# Fitting a nanobody to the helical face of a DUF433 protein

The surface this nanobody covers is mostly helical, with leucine, alanine and valine side chains in the middle and charged residues around them. It belongs to a DUF433 domain-containing protein from Anaerolineae. Every structure and binding outcome here comes from computation, with nothing measured at the bench.

The target sequence, which may be one domain of the protein: MDIRLSERIVASNDVLHGKPRIAGTRVPVFYVLRLLAAGKSIDEITSDQYYPELAREDVLACLRYASHLVEMDDFVAVP

The starting nanobody, a VHH of 116 residues: EVQLVESGGGLVQAGGSLRLFCAASGFTSDVLGYAWLRQAPGKRREWVALIMAGGTTLYADSVKDRFTISRDNAKNTVSLQMNSLKPEDTAIYFCARMDFSYRVLWGQGTQVTVSS

Predicted structure:
């Protein structure tokens, strides 16, 4: 069963063991957040070096998802 | 052990400014980022601003262009510059640290009161 967490973020039990991912891709939200934490720019993350299938808005959606989890006191990083 | 301690709160007139500080003690090898949140009386806690360890920021629409989150890597501190304060900004403000270890670490909060 697919659960939409935001416009661009979904989770499905049969994809990535239910971990949040960017809709239409198999890219986990937390992988994007880890690249941002390591200092990678949005342009680098969406380049051929990492995830060319992602748009800038997909990376921003990951940030908004993180802020939402902290707001709900529910931010648990699952590897 | 990592501890977060907020400071800089107080009473200020509408239109005024305050700068909040969040000091992290201990070692921070797995930091994803930091956030400021606030809780007004009778309301749910809401996020205000987020800064990733790599420097990328995001703001809630209600504070955009008035508040600035920043990090001083040398001092291991995070700050929130709050300008053009309004009575609706009155709240307890919390610093939070997000890390890769499956936790959000919270400070105890600092009161900000904006009088009209």
């Amino acid at each position: 069963m697919d659960i939409r967490l935001s416009e661009r973020i979904v989770a499905s039990n049969d994809v990535l063991h239910g971990k949040p991912r960017i809709a239409g891709t198999r890219v986990p939200v937390f992988y994007v957040l880890r690249l941002l934490a390591a200092g990678k720019s949005i342009d680098e993350i969406t380049s051929d070096q990492y995830y060319p299938e992602l748009a800038r808005e997909d990376v921003l959606a990951c940030l908004r998802y993180a802020s939402h989890l902290v707001e709900m006191d529910d931010f648990v990083a699952v590897p | 052990e990592v501890q977060l301690v907020e400071s800089g709160g107080g009473l200020v007139q509408a239109g005024g400014s305050l700068r909040l500080f969040c000091a992290a003690s201990g070692f921070t090898s797995d930091v994803l980022g930091y956030a400021w949140l606030r809780q007004a009386p009778g309301k749910r806690r809401e996020w205000v601003a987020l800064i990733m360890a790599g420097g990328t920021t995001l703001y809630a629409d209600s504070v955009k262009d008035r508040f600035t989150i920043s990090r001083d890597n040398a001092k291991n501190t995070v700050s929130l510059q709050m300008n053009s304060l309004k009575p609706e900004d009155t709240a307890i403000y919390f610093c939070a640290r997000m890390d890769f270890s499956y936790r959000v670490l919270w400070g105890q909060g600092t009161q900000v009161t904006v009088s009209s």

Numbering runs sequentially along each chain, without an antibody scheme. The binder's CDR2 lies against target L33, L36, A37 and L63 to S67, while CDR1 and CDR3 reach target R34 and F75. Framework residues L37, W47 and W106 cover target S67, V70 and E71. Each variant mutates the baseline, meaning the best design so far, and is compared with it.

## V104T

Binder V104, in CDR3, rests against target F75. How does V104->T stack up against the baseline? It comes out ahead in predicted binding and becomes the new baseline.

The threonine only grazes target V70, and binder D30 gains a salt bridge with target R34. Threonine keeps valine's branched shape but adds a hydroxyl, which may suit a site near the acidic target D73.

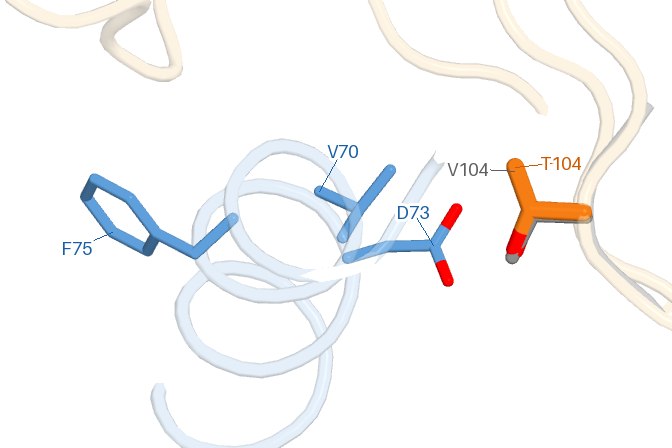
V104->T beside target V70, D73 and F75, with the old side chain gray, the new one orange and the target's residues blue. The close-ups each come from a single predicted structure, whose polar contacts are dashed; the text follows the consensus of the predictions, so the two can differ.

## A35G and G54F

Binder A35 lightly touches target V70, and G54 in CDR2 forms a backbone-to-backbone hydrogen bond with target A37. Do A35->G and G54->F reduce affinity? Yes, predicted affinity falls sharply.

No reliable binding arrangement emerges. Glycine allows close backbone approaches that phenylalanine could obstruct, though the mutation at 35 may share the blame.

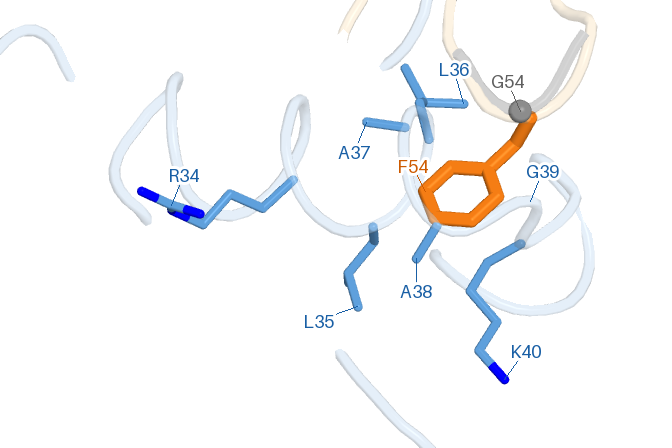
G54->F laid onto the baseline pose, near target R34 to K40.

## L58D and T104I

Binder L58 in CDR2 lies against target L63 and R64, while T104 grazes target V70. Do L58->D and T104->I enhance binding? No, they greatly reduce it in the prediction.

The variant has no dependable pose. Aspartate might seem a partner for the arginine, but it also sets a charge beside a leucine. That cost cannot be separated from the loss of the hydroxyl at 104.

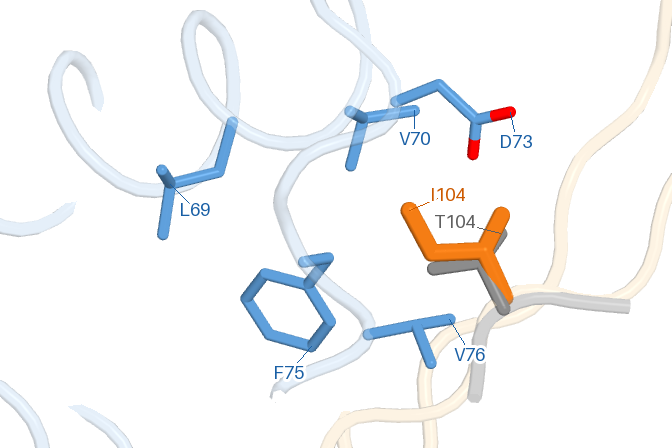
T104->I with target L69, V70, D73, F75 and V76.

## M52I and L58H

Binder M52 reaches across target L33, L36, A37 and L63, and L58 covers target L63 and R64. Is a variant with M52->I and L58->H worth pursuing? No, it is expected to bind far worse.

Its placement is uncertain. Branched isoleucine may lack methionine's flexible reach, and histidine is more polar than leucine, so either could disturb this hydrophobic patch.

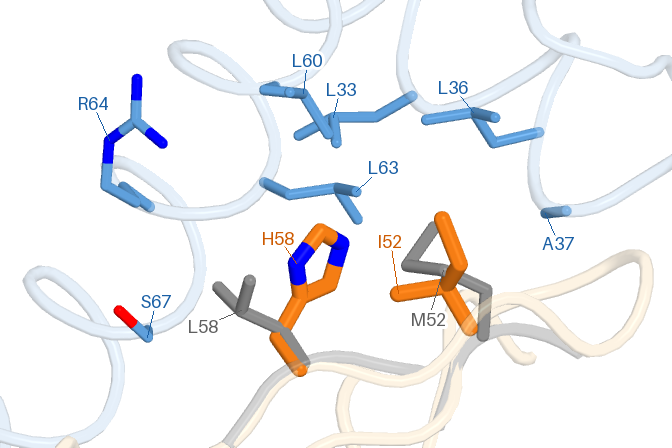
M52->I and L58->H laid onto the baseline pose, among target L33, L36, A37, L63 and R64.

## L50T and M98G

Binder L50 in CDR2 sits on target A66 and S67, and M98 in CDR3 on target V70. Are L50->T and M98->G an improvement? No, they are a large step backward in computed binding.

No trustworthy complex forms in the model. Both mutations remove hydrophobic bulk facing the same helix, plausibly leaving gaps.

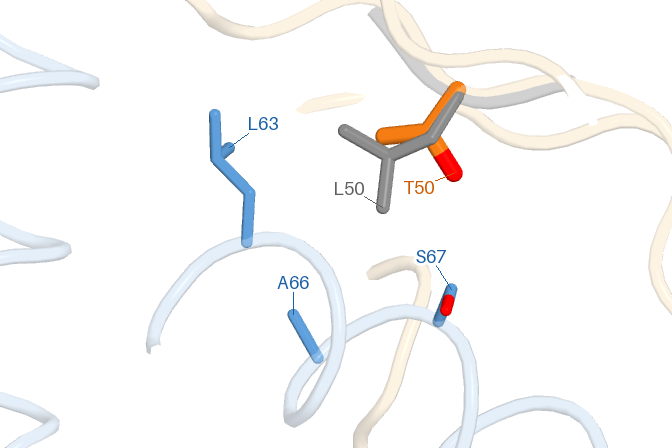
L50->T laid onto the baseline pose, beside target L63, A66 and S67.

## L58F

Here the only mutation is at binder L58, the neighbor of target L63 and R64. How does L58->F compare with the baseline? It falls far behind in predicted binding.

The pose is again unresolved. Phenylalanine is hydrophobic too, so this site probably selects for leucine's size and shape. That would also fit the aspartate and histidine variants.

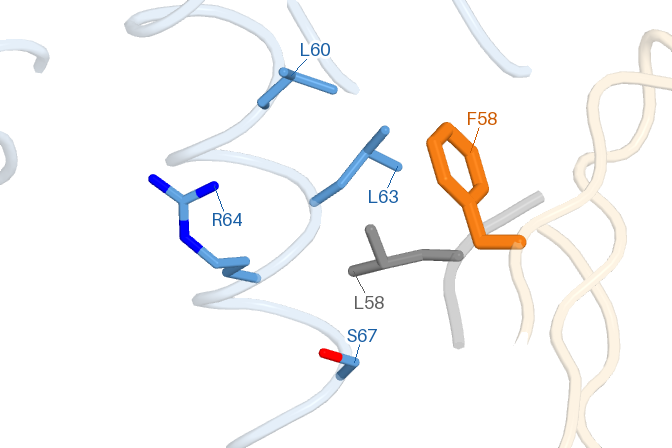
L58->F with target L60, L63, R64 and S67.

## V31A and L32P

In CDR1, binder V31 brushes target A37, and L32 leans on target F30 and L33. Do V31->A and L32->P reduce affinity? Yes, modelled affinity decreases.

The binder shifts. A31 makes no lasting contact, and P32 meets target A37. Binder W47 gains a hydrogen bond to target S67, and binder L50 and T56 reach target L63 and I42, respectively. However, the D30 salt bridge goes, binder M52 leaves target L33, and binder A53 leaves target A37. Proline may reshape the loop, though its effect is not isolated.

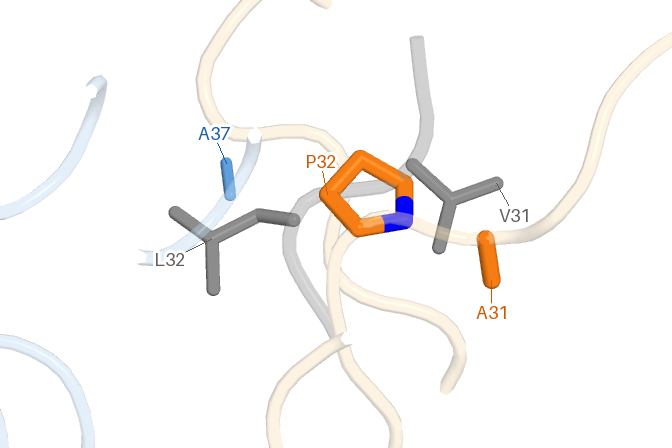
V31->A and L32->P near target A37, with the old binder laid onto the new pose.

## T56L

Binder T56 in CDR2 contacts target L36. Does T56->L enhance binding? No, predicted binding is weaker.

The leucine keeps target L36 and adds target L63, so the contacts do not explain the decline. Touching more of the target does not guarantee a better design.

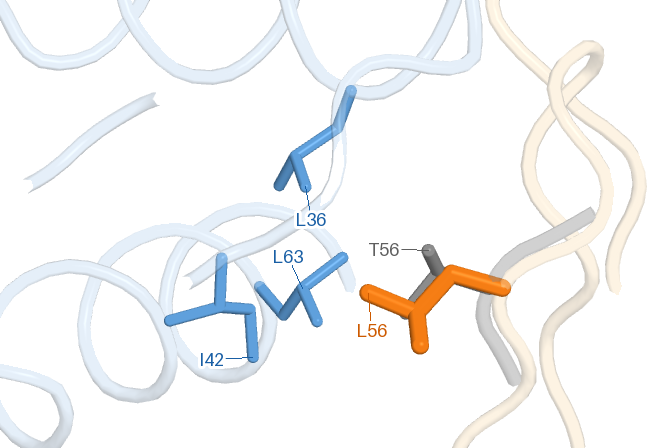
T56->L with target L36, I42 and L63.

## S29F

Binder S29 in CDR1 has no persistent contact with the target. Is S29->F worth pursuing? No, it is predicted to bind worse.

The phenylalanine finds no partner either, and neighboring binder D30 loses its salt bridge to target R34. An indirect effect on the loop is one possible reason.

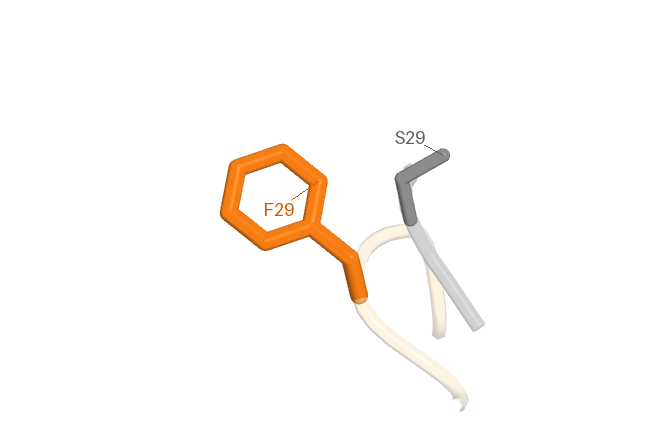
S29->F, with no target residue close enough to be drawn.

## M98L and F100W

Binder M98 rests on target V70, while F100 spreads over target F30, L33, R34 and A37. Do M98->L and F100->W improve on the baseline? No, computed binding takes a big step back.

L98 merely skims target A66 and V70, and W100 keeps only target R34. Binder L32 trades target L33 for R34, binder L50 loses target S67, and the D30 salt bridge disappears. Binder T56 gains target L63 and binder Y102 gains target F30, evidently without compensating. Even these conservative swaps seem, together, to spoil the fit.

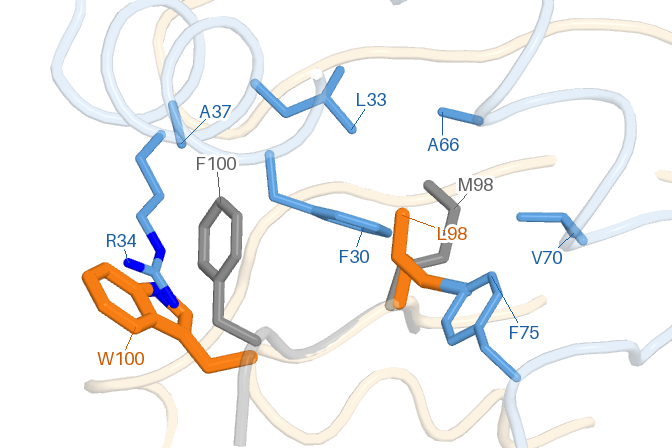
M98->L and F100->W among target F30, L33, R34, A37, A66 and V70.

## G33L and T57P

Neither binder G33 in CDR1 nor T57 in CDR2 holds a steady contact with the target. How do G33->L and T57->P stack up against the baseline? They are ahead in predicted binding, and both are carried into the new baseline.

Binder L33 lightly meets target A66 and V70, while P57 stays clear of the target. In CDR3, M98 gains target L69, and Y102 gains target F30 and L69. The leucine may fill a space and support that loop, although this pair alone cannot assign credit. The D30 salt bridge is lost, so it appears dispensable, as does a hydrogen bond from binder W106 to target D73.

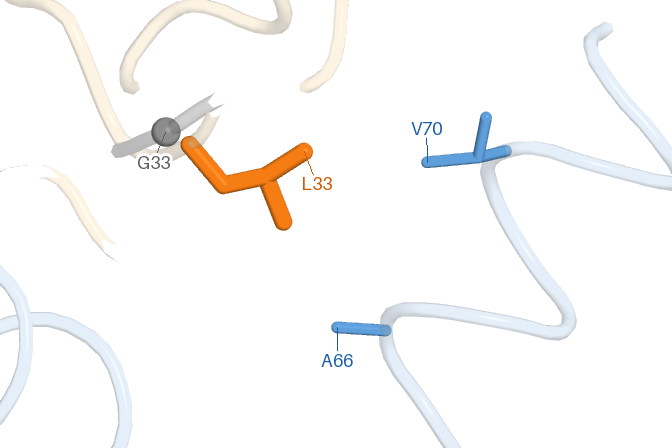
G33->L beside target A66 and V70.

## G54N and T56A

Binder G54 hydrogen-bonds to the backbone of target A37, and T56 touches target L36. Do G54->N and T56->A reduce affinity? Yes, expected affinity drops steeply.

The binder cannot be placed with confidence. Asparagine often replaces glycine in turns, but here it may crowd the end of the target helix. Trimming position 56 could also contribute.

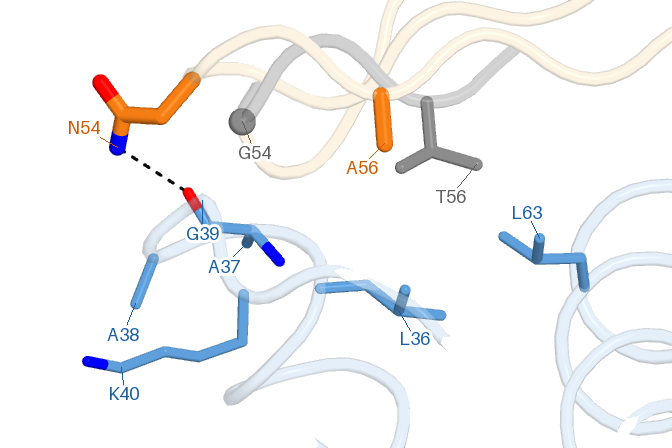
G54->N and T56->A with target L36 to K40 and L63.

## L32W and G54V

Binder L32 lies on target L33, and G54 makes its backbone bond to target A37. Do L32->W and G54->V enhance binding? No, the prediction is for much weaker binding.

No convincing pose results. Tryptophan may be too bulky, and valine is poorly suited to tight turns. Every replacement of G54 has fared badly, though always alongside another mutation.

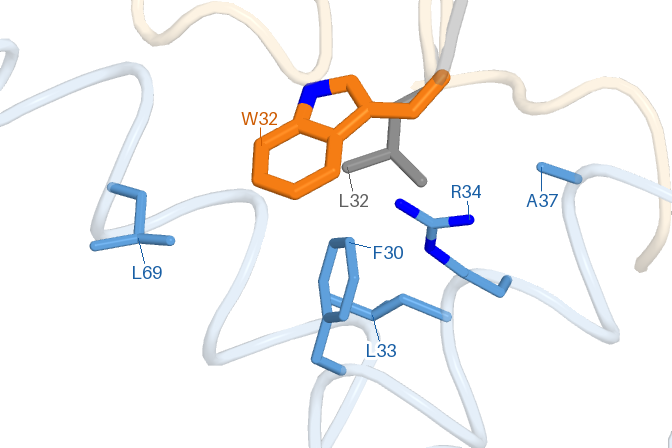
L32->W laid onto the baseline pose, near target F30, L33, R34, A37 and L69.

## L32I and L33M

Binder L32 contacts target L33, while the binder's own L33 brushes target A66 and V70. Is the variant with L32->I and L33->M worth pursuing? No, its modelled binding is far worse.

M33 settles more fully against target A66 and V70, but I32 only skims target A37. Binder M52 loses target A37, and binder Y102 loses target L69. A closer fit at one position may come at its neighbors' expense.

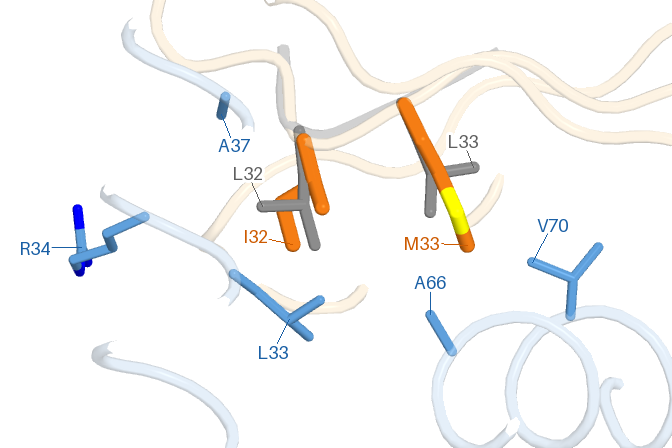
L32->I and L33->M with target L33, R34, A37, A66 and V70.

## L33G

This mutation returns binder L33, lightly touching target A66 and V70, to glycine while keeping P57. Is L33->G an improvement? No, it is a major setback for predicted binding.

The glycine makes no stable contact and the pose shifts. Binder M98 loses target L69, and Y102 loses target F30 and L69, the very contacts that arrived with G33->L. This isolates the leucine's importance and suggests that it works largely by supporting CDR3.

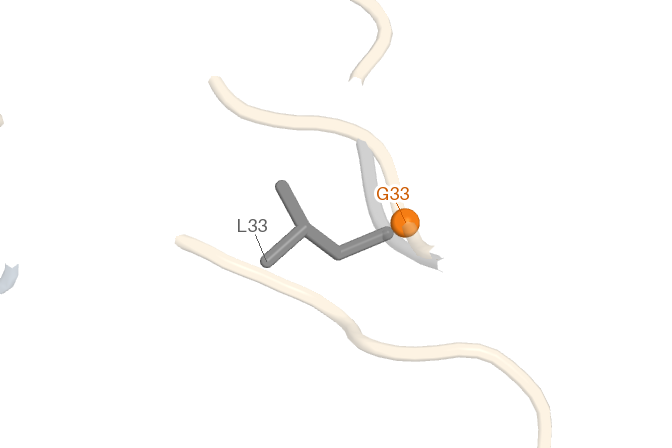
L33->G, with the old binder laid onto the new pose and no target residue close enough to be drawn.

## L32I and A53D

Binder L32 sits against target L33, and A53 against target A37. Where do L32->I and A53->D stand against the baseline? They are far behind in computed binding.

The model settles on no credible arrangement. A charge against alanine could be costly, but L32->I also appears in an earlier poor variant, so aspartate cannot take all the blame.

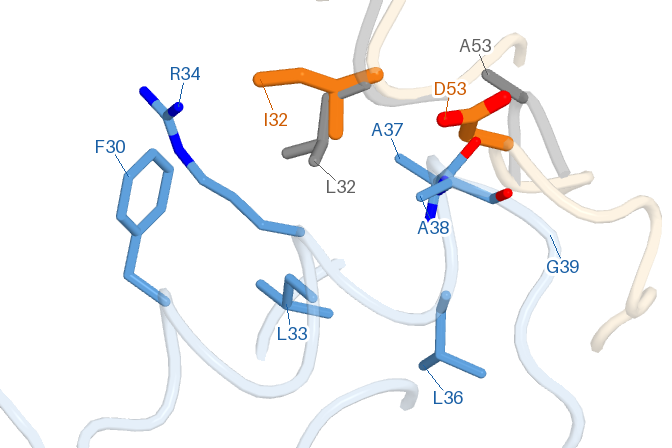
L32->I and A53->D laid onto the baseline pose, near target F30, L33, R34 and A37.

## A53Y

Binder A53 presents its methyl group to target A37. Does A53->Y reduce affinity? No, predicted affinity seems about steady, and the baseline stays as it is.

Tyrosine keeps the contact with target A37, while binder F100 loses its own. The position apparently has room for a large uncharged side chain but gains little from it.

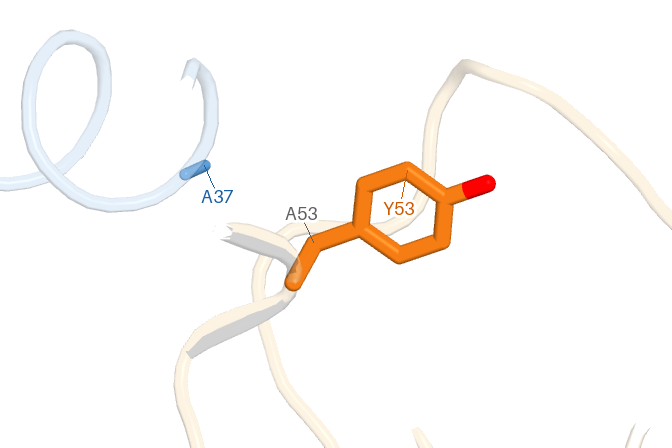
A53->Y beside target A37.

## A35D and F100Q

Binder A35 grazes target V70, and F100 covers target F30 and A37. Do A35->D and F100->Q enhance binding? No, they are predicted to reduce it greatly.

The binder adopts a different pose, where D35 forms a salt bridge with target R26 and Q100 has no consistent partner. Making both positions polar probably undermines the original hydrophobic interface.

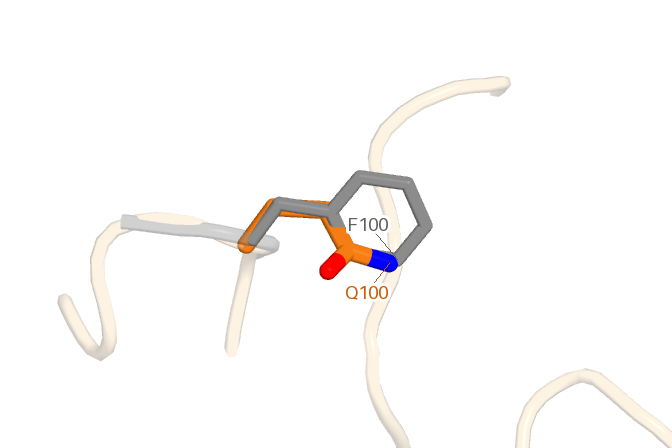
F100->Q, with the old binder laid onto the new pose and no target residue close enough to be drawn.

## The overall best design

The best design carries V104->T, G33->L and T57->P: EVQLVESGGGLVQAGGSLRLFCAASGFTSDVLLYAWLRQAPGKRREWVALIMAGGTPLYADSVKDRFTISRDNAKNTVSLQMNSLKPEDTAIYFCARMDFSYRTLWGQGTQVTVSS

It is predicted to bind far better than the starting nanobody, with moderate confidence in its interface. In this complex, binder T104 touches target D73 and hydrogen-bonds to it, a plausible role for its hydroxyl.

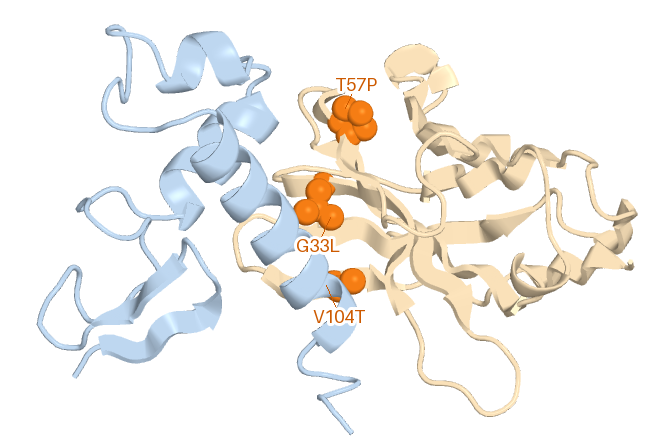
The whole final complex, with the target pale blue, the binder pale orange and the side chains that differ from the start as orange spheres.

## What this target wants from a binder

The predictions favor closely fitted hydrophobic side chains over the target's helices. In CDR2, that means L50 on target A66 and S67, flexible M52 across target L33, L36, A37 and L63, and L58 on target L63 and R64. In CDR3, M98 covers target L69 and V70, while aromatic F100 and Y102 share target F30. In CDR1, L32 meets target L33, and the binder's L33 seems to brace CDR3. Framework L37 and W47 cover target S67, V70 and E71, but their replacement is untested.

Small residues are favored at the margins: glycine at binder 54 for the backbone bond to target A37, threonine at 56, and threonine at 104 beside target D73. Binder position 53 tolerates alanine or tyrosine.

The predictions argue against removing leucine from binder 33 or 58, and against adding bulk at 29 or 56. With less certainty, because those mutations come in pairs, they also disfavor replacing G54, reshaping L32, or putting charged and polar groups into the hydrophobic center.